# Nanobody design against a Veillonella montpellierensis DUF1292 domain-containing protein

Target: MSAEELDMEYPVVQFDTEDGIVEFIEFRTVTYNDMEYAVLIPTEDVHNDEPAIMICRKDQEDGEDIYVEPTEEEFNAVADLVMAEYGEDL

Starting nanobody, numbered sequentially along the chain: EVQLVESGGGLVQPGGSLRLSCAASGFSISTYRMAWFRQAPGKEREFVAESRENDLFFYGASVVGRFTMSRDDSKNTVYLQMNSLRAEDTAVYYCAATELSLGGSEMKYWGQGTLVTVSS

A model of the two together, with the target as the first chain:
Amino acid sequence: MSAEELDMEYPVVQFDTEDGIVEFIEFRTVTYNDMEYAVLIPTEDVHNDEPAIMICRKDQEDGEDIYVEPTEEEFNAVADLVMAEYGEDL
Amino acid sequence: EVQLVESGGGLVQPGGSLRLSCAASGFSISTYRMAWFRQAPGKEREFVAESRENDLFFYGASVVGRFTMSRDDSKNTVYLQMNSLRAEDTAVYYCAATELSLGGSEMKYWGQGTLVTVSS
């Protein structure tokens, strides 16, 4: 574990892709229409001045969080909420 | 030879939309990390959007929710749909690419850019 990971206050989430494991921090969450959405930042980008941002819906499957691609409508609405609430932190 | 050719730039009013295209040749975009950057006059180049592994799409904070990147592997082309445009979005927009296997590497190939002007 890097010293930078020890300084992070956010959960680490892993995606198992056909190209390997990709890691993200879960920077923030918001609620929209009674669903929870996560703002994810790749761990390799966490110290960049302009981090890459991905937005996913958090669903439950067998008692575990899973992250799914939001619809275009969800993406647009949730991004507006994220920027209104957390835009100065990004 | 490797080429990236952007198109779709133009003059648009605030609140308007534009769709940029980046046609790639000399390589398959399916094995490359594809990205959009922009540079406004007198400013440093700014990250806009990126397509990484397995069609995961990432955005800069200044554009998230307003811009949507997509890719069409059959046309070897990536797109940037820009909605709710603001004067601050005025810039030359660049398509960039690097091989996926070079994780963490800076972009290796750059297009010539397409100018987007957002003005009343």

Nothing here has been tested at the bench, and all structures and effects on binding are computed predictions.

## Step 1: F to A at position 58

The binder's F58, in CDR2, rests against target residues F24, P42, A52, I53 and M54. With alanine in its place, the design underperforms the starting nanobody in silico, and the edit is dropped. The variant cannot be placed reliably on the target. A methyl group probably covers too little of this nonpolar patch to anchor the loop.

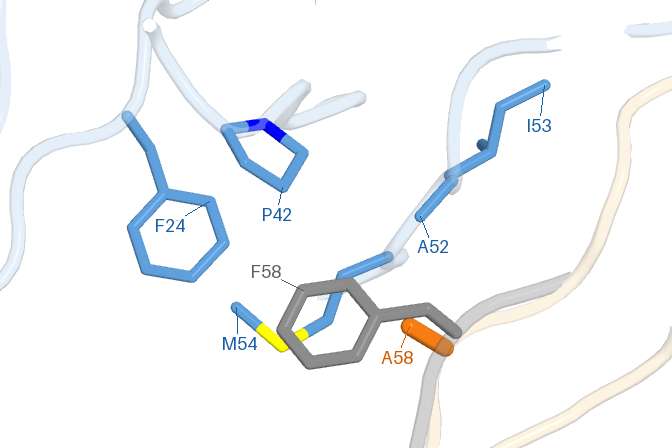
F to A at position 58, with the old side chain in gray, the new one in orange and target residues F24, P42, A52, I53 and M54 in blue. Throughout, dashed lines are the polar contacts of just the one model drawn; the text goes by what most predictions agree on, which may be fewer bonds.

## Step 2: F to L at position 57

The neighboring CDR2 residue, F57, only grazes the target's I53 and M54. Leucine ranks worse, so the starting design remains the incumbent. No dependable binding mode emerges for the variant. Such faint contacts do not explain the loss, which may have more to do with the shape of CDR2 itself.

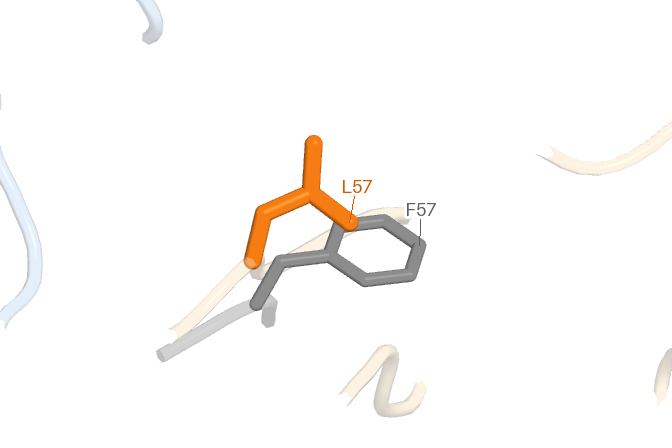
F to L at position 57, with no target residue near enough to be drawn.

## Step 3: F to Y at position 58

This edit adds a hydroxyl to the ring lying on the target's F24, P42, A52, I53 and M54. The variant scores above the incumbent and replaces it. Y58 touches the same residues, so the aromatic packing is preserved. The hydroxyl may suit a solvent-facing edge of the patch, but no new contact accounts for the gain.

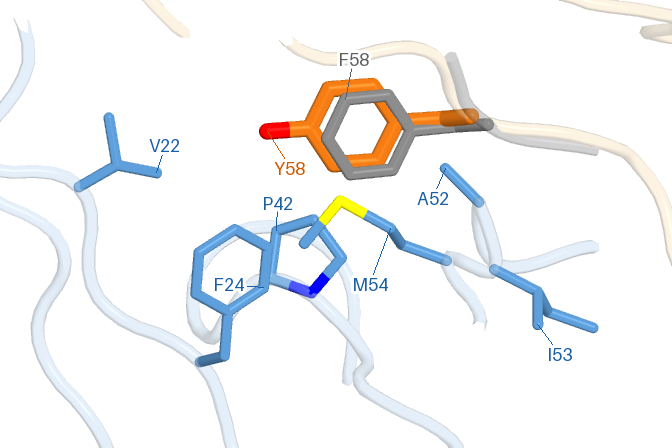
F to Y at position 58, beside target residues V22, F24, P42, A52, I53 and M54.

## Step 4: L to D at position 56

In the incumbent, which now carries Y58, L56 of CDR2 nestles against the target's F15, F24 and M54. Aspartate ranks far worse and is discarded. The predicted complex becomes uncertain. A likely reason is that the edit removes a well-fitted hydrocarbon side chain and puts a charge among nonpolar residues, which cannot make up for the water it would have to shed.

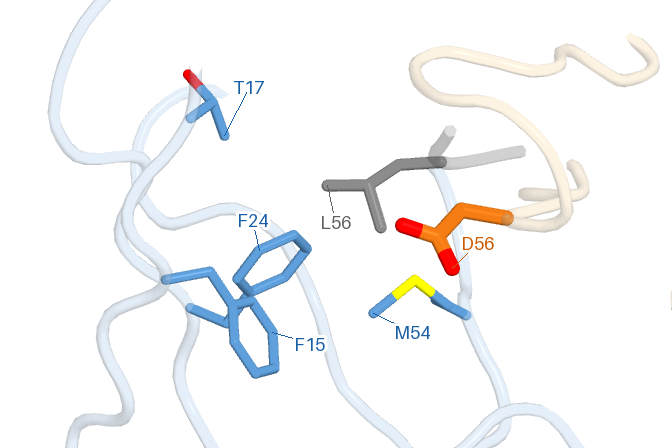
L to D at position 56, among target residues F15, T17, F24 and M54.

## Step 5: Y to N at position 59

Y59 of CDR2 forms a main-chain hydrogen bond with the backbone of the target's I53, while its ring leans on F75 in a target helix. The asparagine variant scores below the incumbent and is not kept. The backbone bond survives, but the contact with F75 disappears. This suggests that the tyrosine side chain contributes something beyond the backbone pairing.

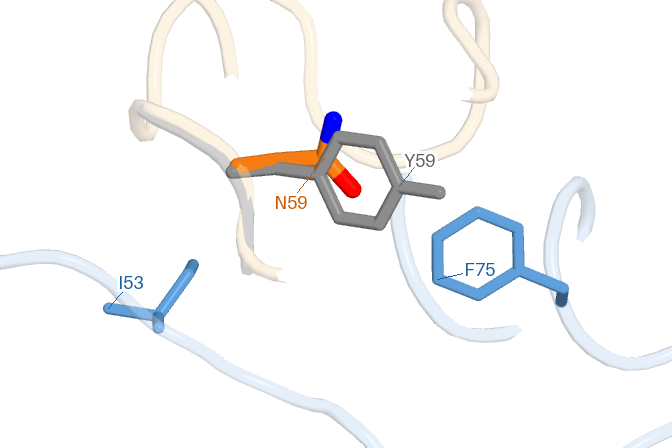
Y to N at position 59, with target residues I53 and F75.

## Step 6: F to I at position 57

Isoleucine replaces the phenylalanine that brushes the target's I53 and M54. The two designs rank about level, and the incumbent stays.

I57 makes the same marginal contacts. Elsewhere, the binder's N54 gains a hydrogen bond to the target's T17, while L56 loses touch with the target's F15 and M54, changes that may offset each other. A ring is evidently not required here. Phenylalanine and isoleucine both favor an extended backbone more than leucine does, which could explain the contrast with step 2.

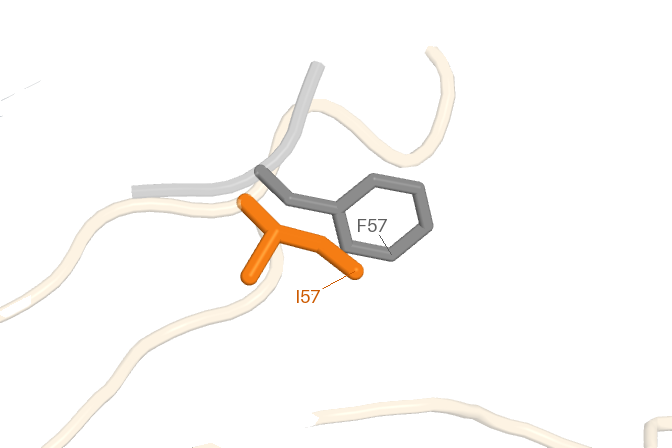
F to I at position 57, where no target residue lies close enough to appear.

## Step 7: R to N at position 52

The binder's R52, in CDR2, forms salt bridges with E44 and D45 on a short helical stretch of the target. Asparagine underperforms the incumbent by a wide margin in silico, so arginine is retained. The variant has no trustworthy placement on the target. Being short and neutral, asparagine presumably offers neither the reach nor the charge that this acidic pair calls for.

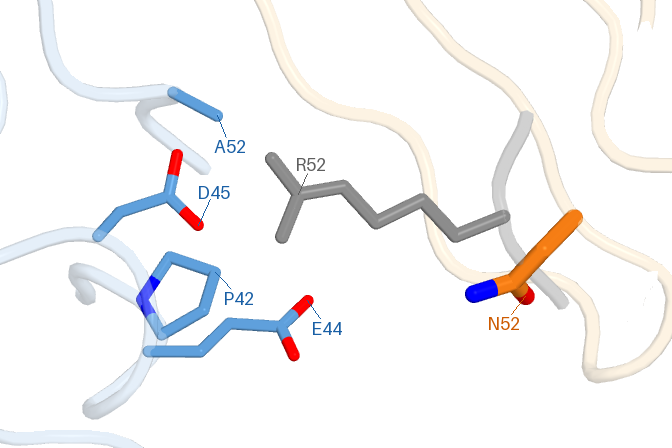
R to N at position 52, with the variant overlaid on the earlier design's pose near target residues P42, E44, D45 and A52.

## Step 8: N to R at position 54

N54 of CDR2 makes only glancing contact with D19, in an acidic loop of the target. With arginine here, the design ranks far better and becomes the incumbent. R54 forms a salt bridge with the target's E18 and a backbone hydrogen bond to D19. The gain probably comes from giving exposed carboxylates a long, positively charged partner at a position that previously did little.

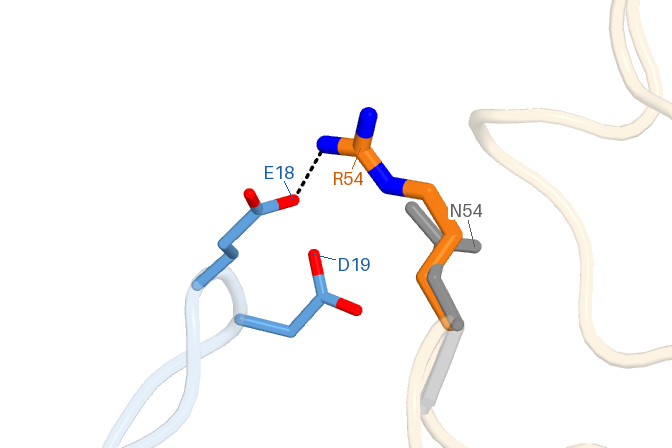
N to R at position 54, next to target residues E18 and D19.

## Step 9: E to P at position 53

The incumbent now has R54 and Y58, and its CDR2 residue E53 lies against the target's D19 and V22. Proline scores far below it and is rejected. Where the variant would sit is unclear. Proline restricts the backbone and lacks an amide hydrogen, so besides removing the glutamate's contacts it may distort the turn between the binder's R52 and R54.

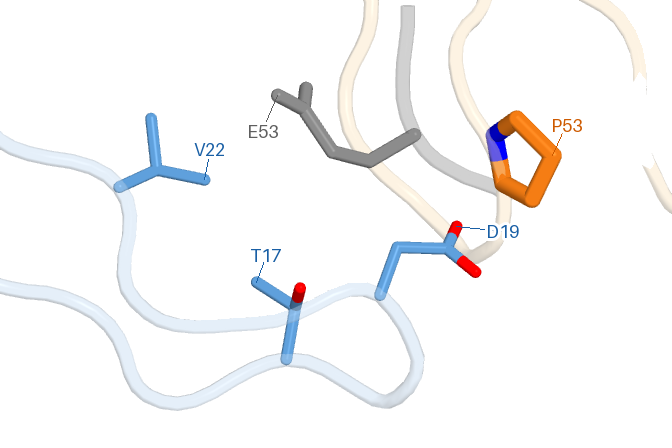
E to P at position 53, with the variant superposed on the earlier design's pose beside target residues T17, D19 and V22.

## Step 10: E to R at position 53

This edit reverses the charge of the binder side chain that touches the target's D19 and V22. The result ranks far worse, and E53 stays. Again the prediction settles on no reliable complex. Charge pairing with D19 would seem to favor arginine, so the contacts leave this unexplained. One possibility is that a run of arginines at binder positions 52 to 54 crowds or destabilizes the loop.

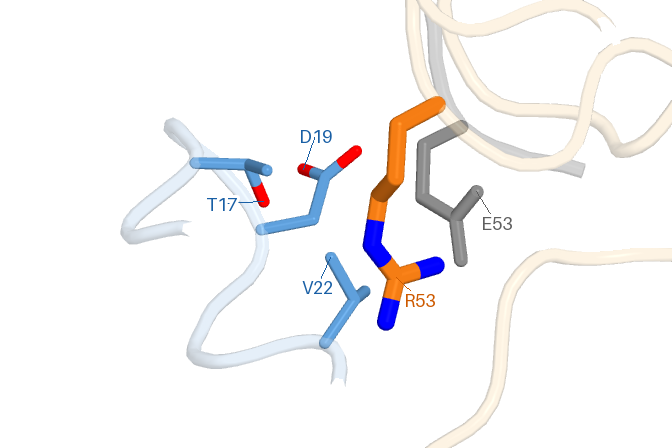
E to R at position 53, near target residues T17, D19 and V22.

## Step 11: L to R at position 100

L100, in CDR3, just reaches the target's D19. The arginine variant outperforms the incumbent in silico and takes over.

R100 lies along D19 and forms a salt bridge with it. CDR2 also engages the same target loop more closely: E53 now touches T17, and R54 rests on D19 and hydrogen-bonds to the backbone of E18. Replacing a nonpolar group beside a carboxylate with a positive one likely helps directly, and may also steady the loop against CDR2.

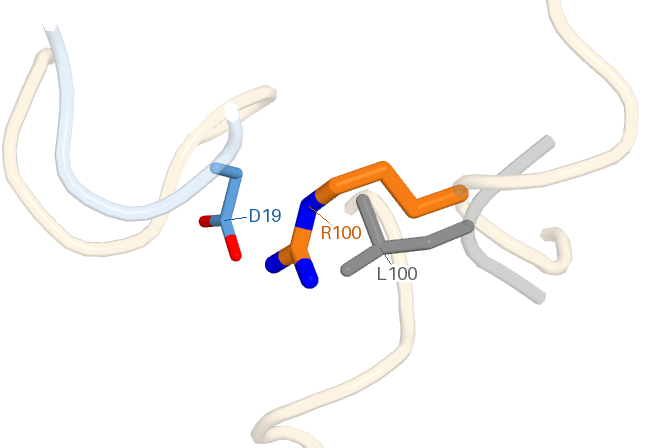
L to R at position 100, alongside target residue D19.

## Step 12: Y to F at position 58

In the incumbent, now carrying R54, Y58 and R100, the tyrosine covers the target's F24, P42, A52 and M54. Going back to phenylalanine ranks worse, so Y58 is kept.

F58 touches those residues and the target's I53 as well. However, the binder's E53 loses its contacts with T17 and D19, and R54 loses its bond to the E18 backbone. As in step 3, tyrosine is preferred, perhaps because it subtly changes how CDR2 sits.

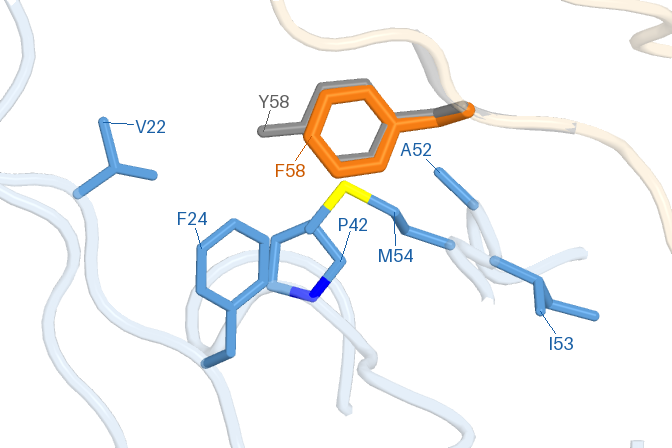
Y to F at position 58, facing target residues V22, F24, P42, A52, I53 and M54.

## Step 13: L to I at position 56

The binder's L56, now in contact with the target's F15, T17, F24 and M54, is exchanged for its isomer. Isoleucine scores far below the incumbent and is not adopted.

I56 only skims T17 and M54. The binder's R33 (CDR1) and R52 lose their salt bridges to E44 and D45 respectively, E53 leaves D19, and D55 approaches the like-charged target residue E69. New contacts from R52 to V22 and from R100 to E18 do not compensate. Branching nearer the backbone probably spoils the fit and shifts the whole binder. Taken with step 4, this suggests that the site needs leucine's shape as well as its nonpolar character.

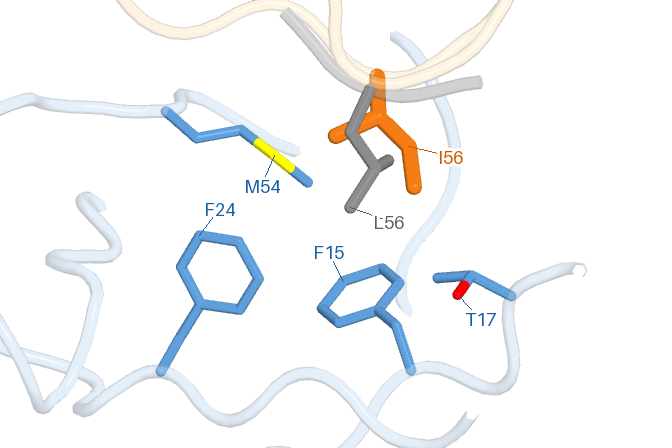
L to I at position 56, amid target residues F15, T17, F24 and M54.

## Step 14: Y to L at position 59

Leucine takes the place of the tyrosine that pairs with the backbone of the target's I53 and rests on F75. In silico the variant underperforms heavily, leaving the incumbent unchanged. L59 retains both interactions, so the contacts do not explain the drop. Since asparagine also falls short, the flat aromatic ring may matter, either for its fit against F75 or for the nanobody's own structure.

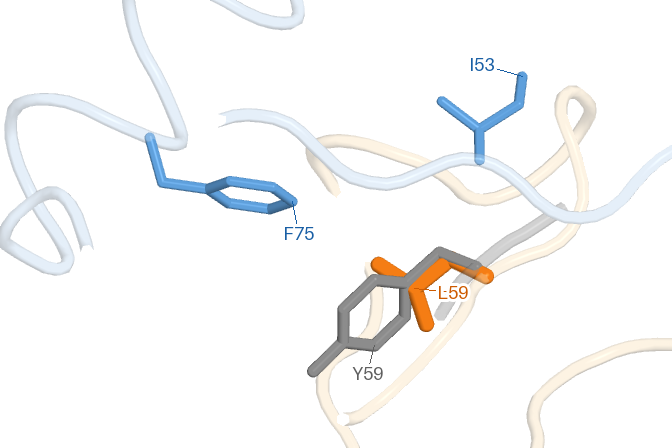
Y to L at position 59, by target residues I53 and F75.

## Step 15: E to T at position 53

The binder's E53 stretches across the target's T17, D19 and V22. Threonine ranks worse and is set aside. T53 reaches only D19, and farther off, the binder's R33 loses its salt bridge to E44 and framework residue V64 loses contact with the target's A79. The shorter side chain probably cannot span this surface. Length alone is not enough, though, given the result with arginine.

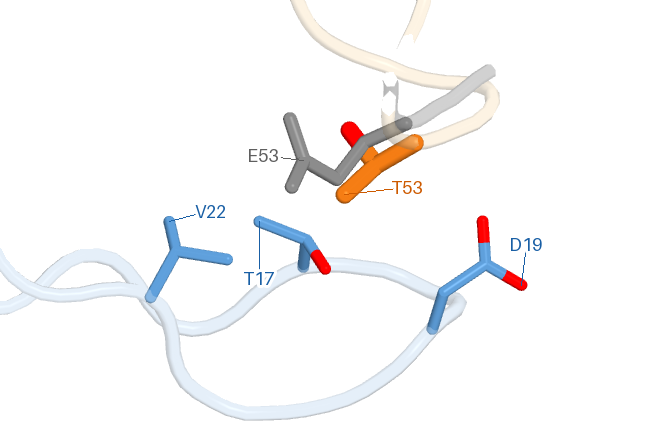
E to T at position 53, opposite target residues T17, D19 and V22.

## Step 16: R to E at position 54

The binder's R54 forms salt bridges with the target's E18 and D19, rests on D19, and makes backbone-mediated hydrogen bonds with both. Glutamate scores far below the incumbent, which stands.

E54 holds no persistent contact with the target. The binder's R33 and R52 lose their bridges to E44 and D45, E53 loses D19, and D55 moves close to the target's E69, although R100 gains a bridge to E18. Repulsion from the acidic loop is the likely cause, consistent with the order at this position: positive, then neutral, then negative.

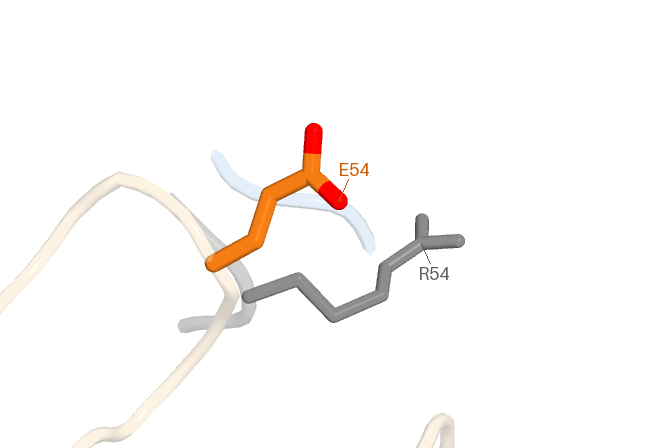
R to E at position 54, with the old binder laid onto the new pose and no target residue close enough to show.

## The resulting design

The best design overall comes from step 11 and combines N to R at position 54, F to Y at position 58 and L to R at position 100. It ranks far better than the starting nanobody, and its interface is predicted with confidence.

Final sequence: EVQLVESGGGLVQPGGSLRLSCAASGFSISTYRMAWFRQAPGKEREFVAESRERDLFYYGASVVGRFTMSRDDSKNTVYLQMNSLRAEDTAVYYCAATERSLGGSEMKYWGQGTLVTVSS

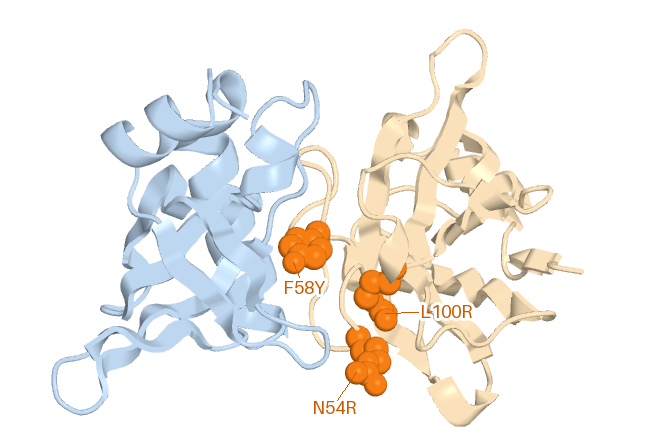
The whole final complex, with the target in pale blue, the binder in pale orange and side chains that differ from the start as orange spheres.

## What this target wants from a binder

The predictions favor an interface carried mainly by CDR2, with a closely fitted nonpolar center. Leucine at binder position 56 suits the target's F15, F24 and M54, and tyrosine at 58 suits F24, P42, A52 and M54. Tyrosine at 59 pairs with the target's I53 backbone and leans on F75. Framework residues F47, A61 and V64 extend this surface in the model, though no edit tests them.

Around that center, the predictions favor arginine at binder positions 54 and 100 for the target's E18 and D19, and at 52 for D45, with the untested R33 bridging to E44. Positive charge does not help everywhere: at binder position 53, glutamate is preferred over every replacement tried. Position 57 accepts phenylalanine or isoleucine.

The predictions argue against removing the rings at 58 or 59, placing aspartate or even isoleucine at 56, using leucine at 57, trading R52 for a short neutral residue, putting proline, arginine or threonine at 53, and pointing an acid from 54 at the target's acidic loop.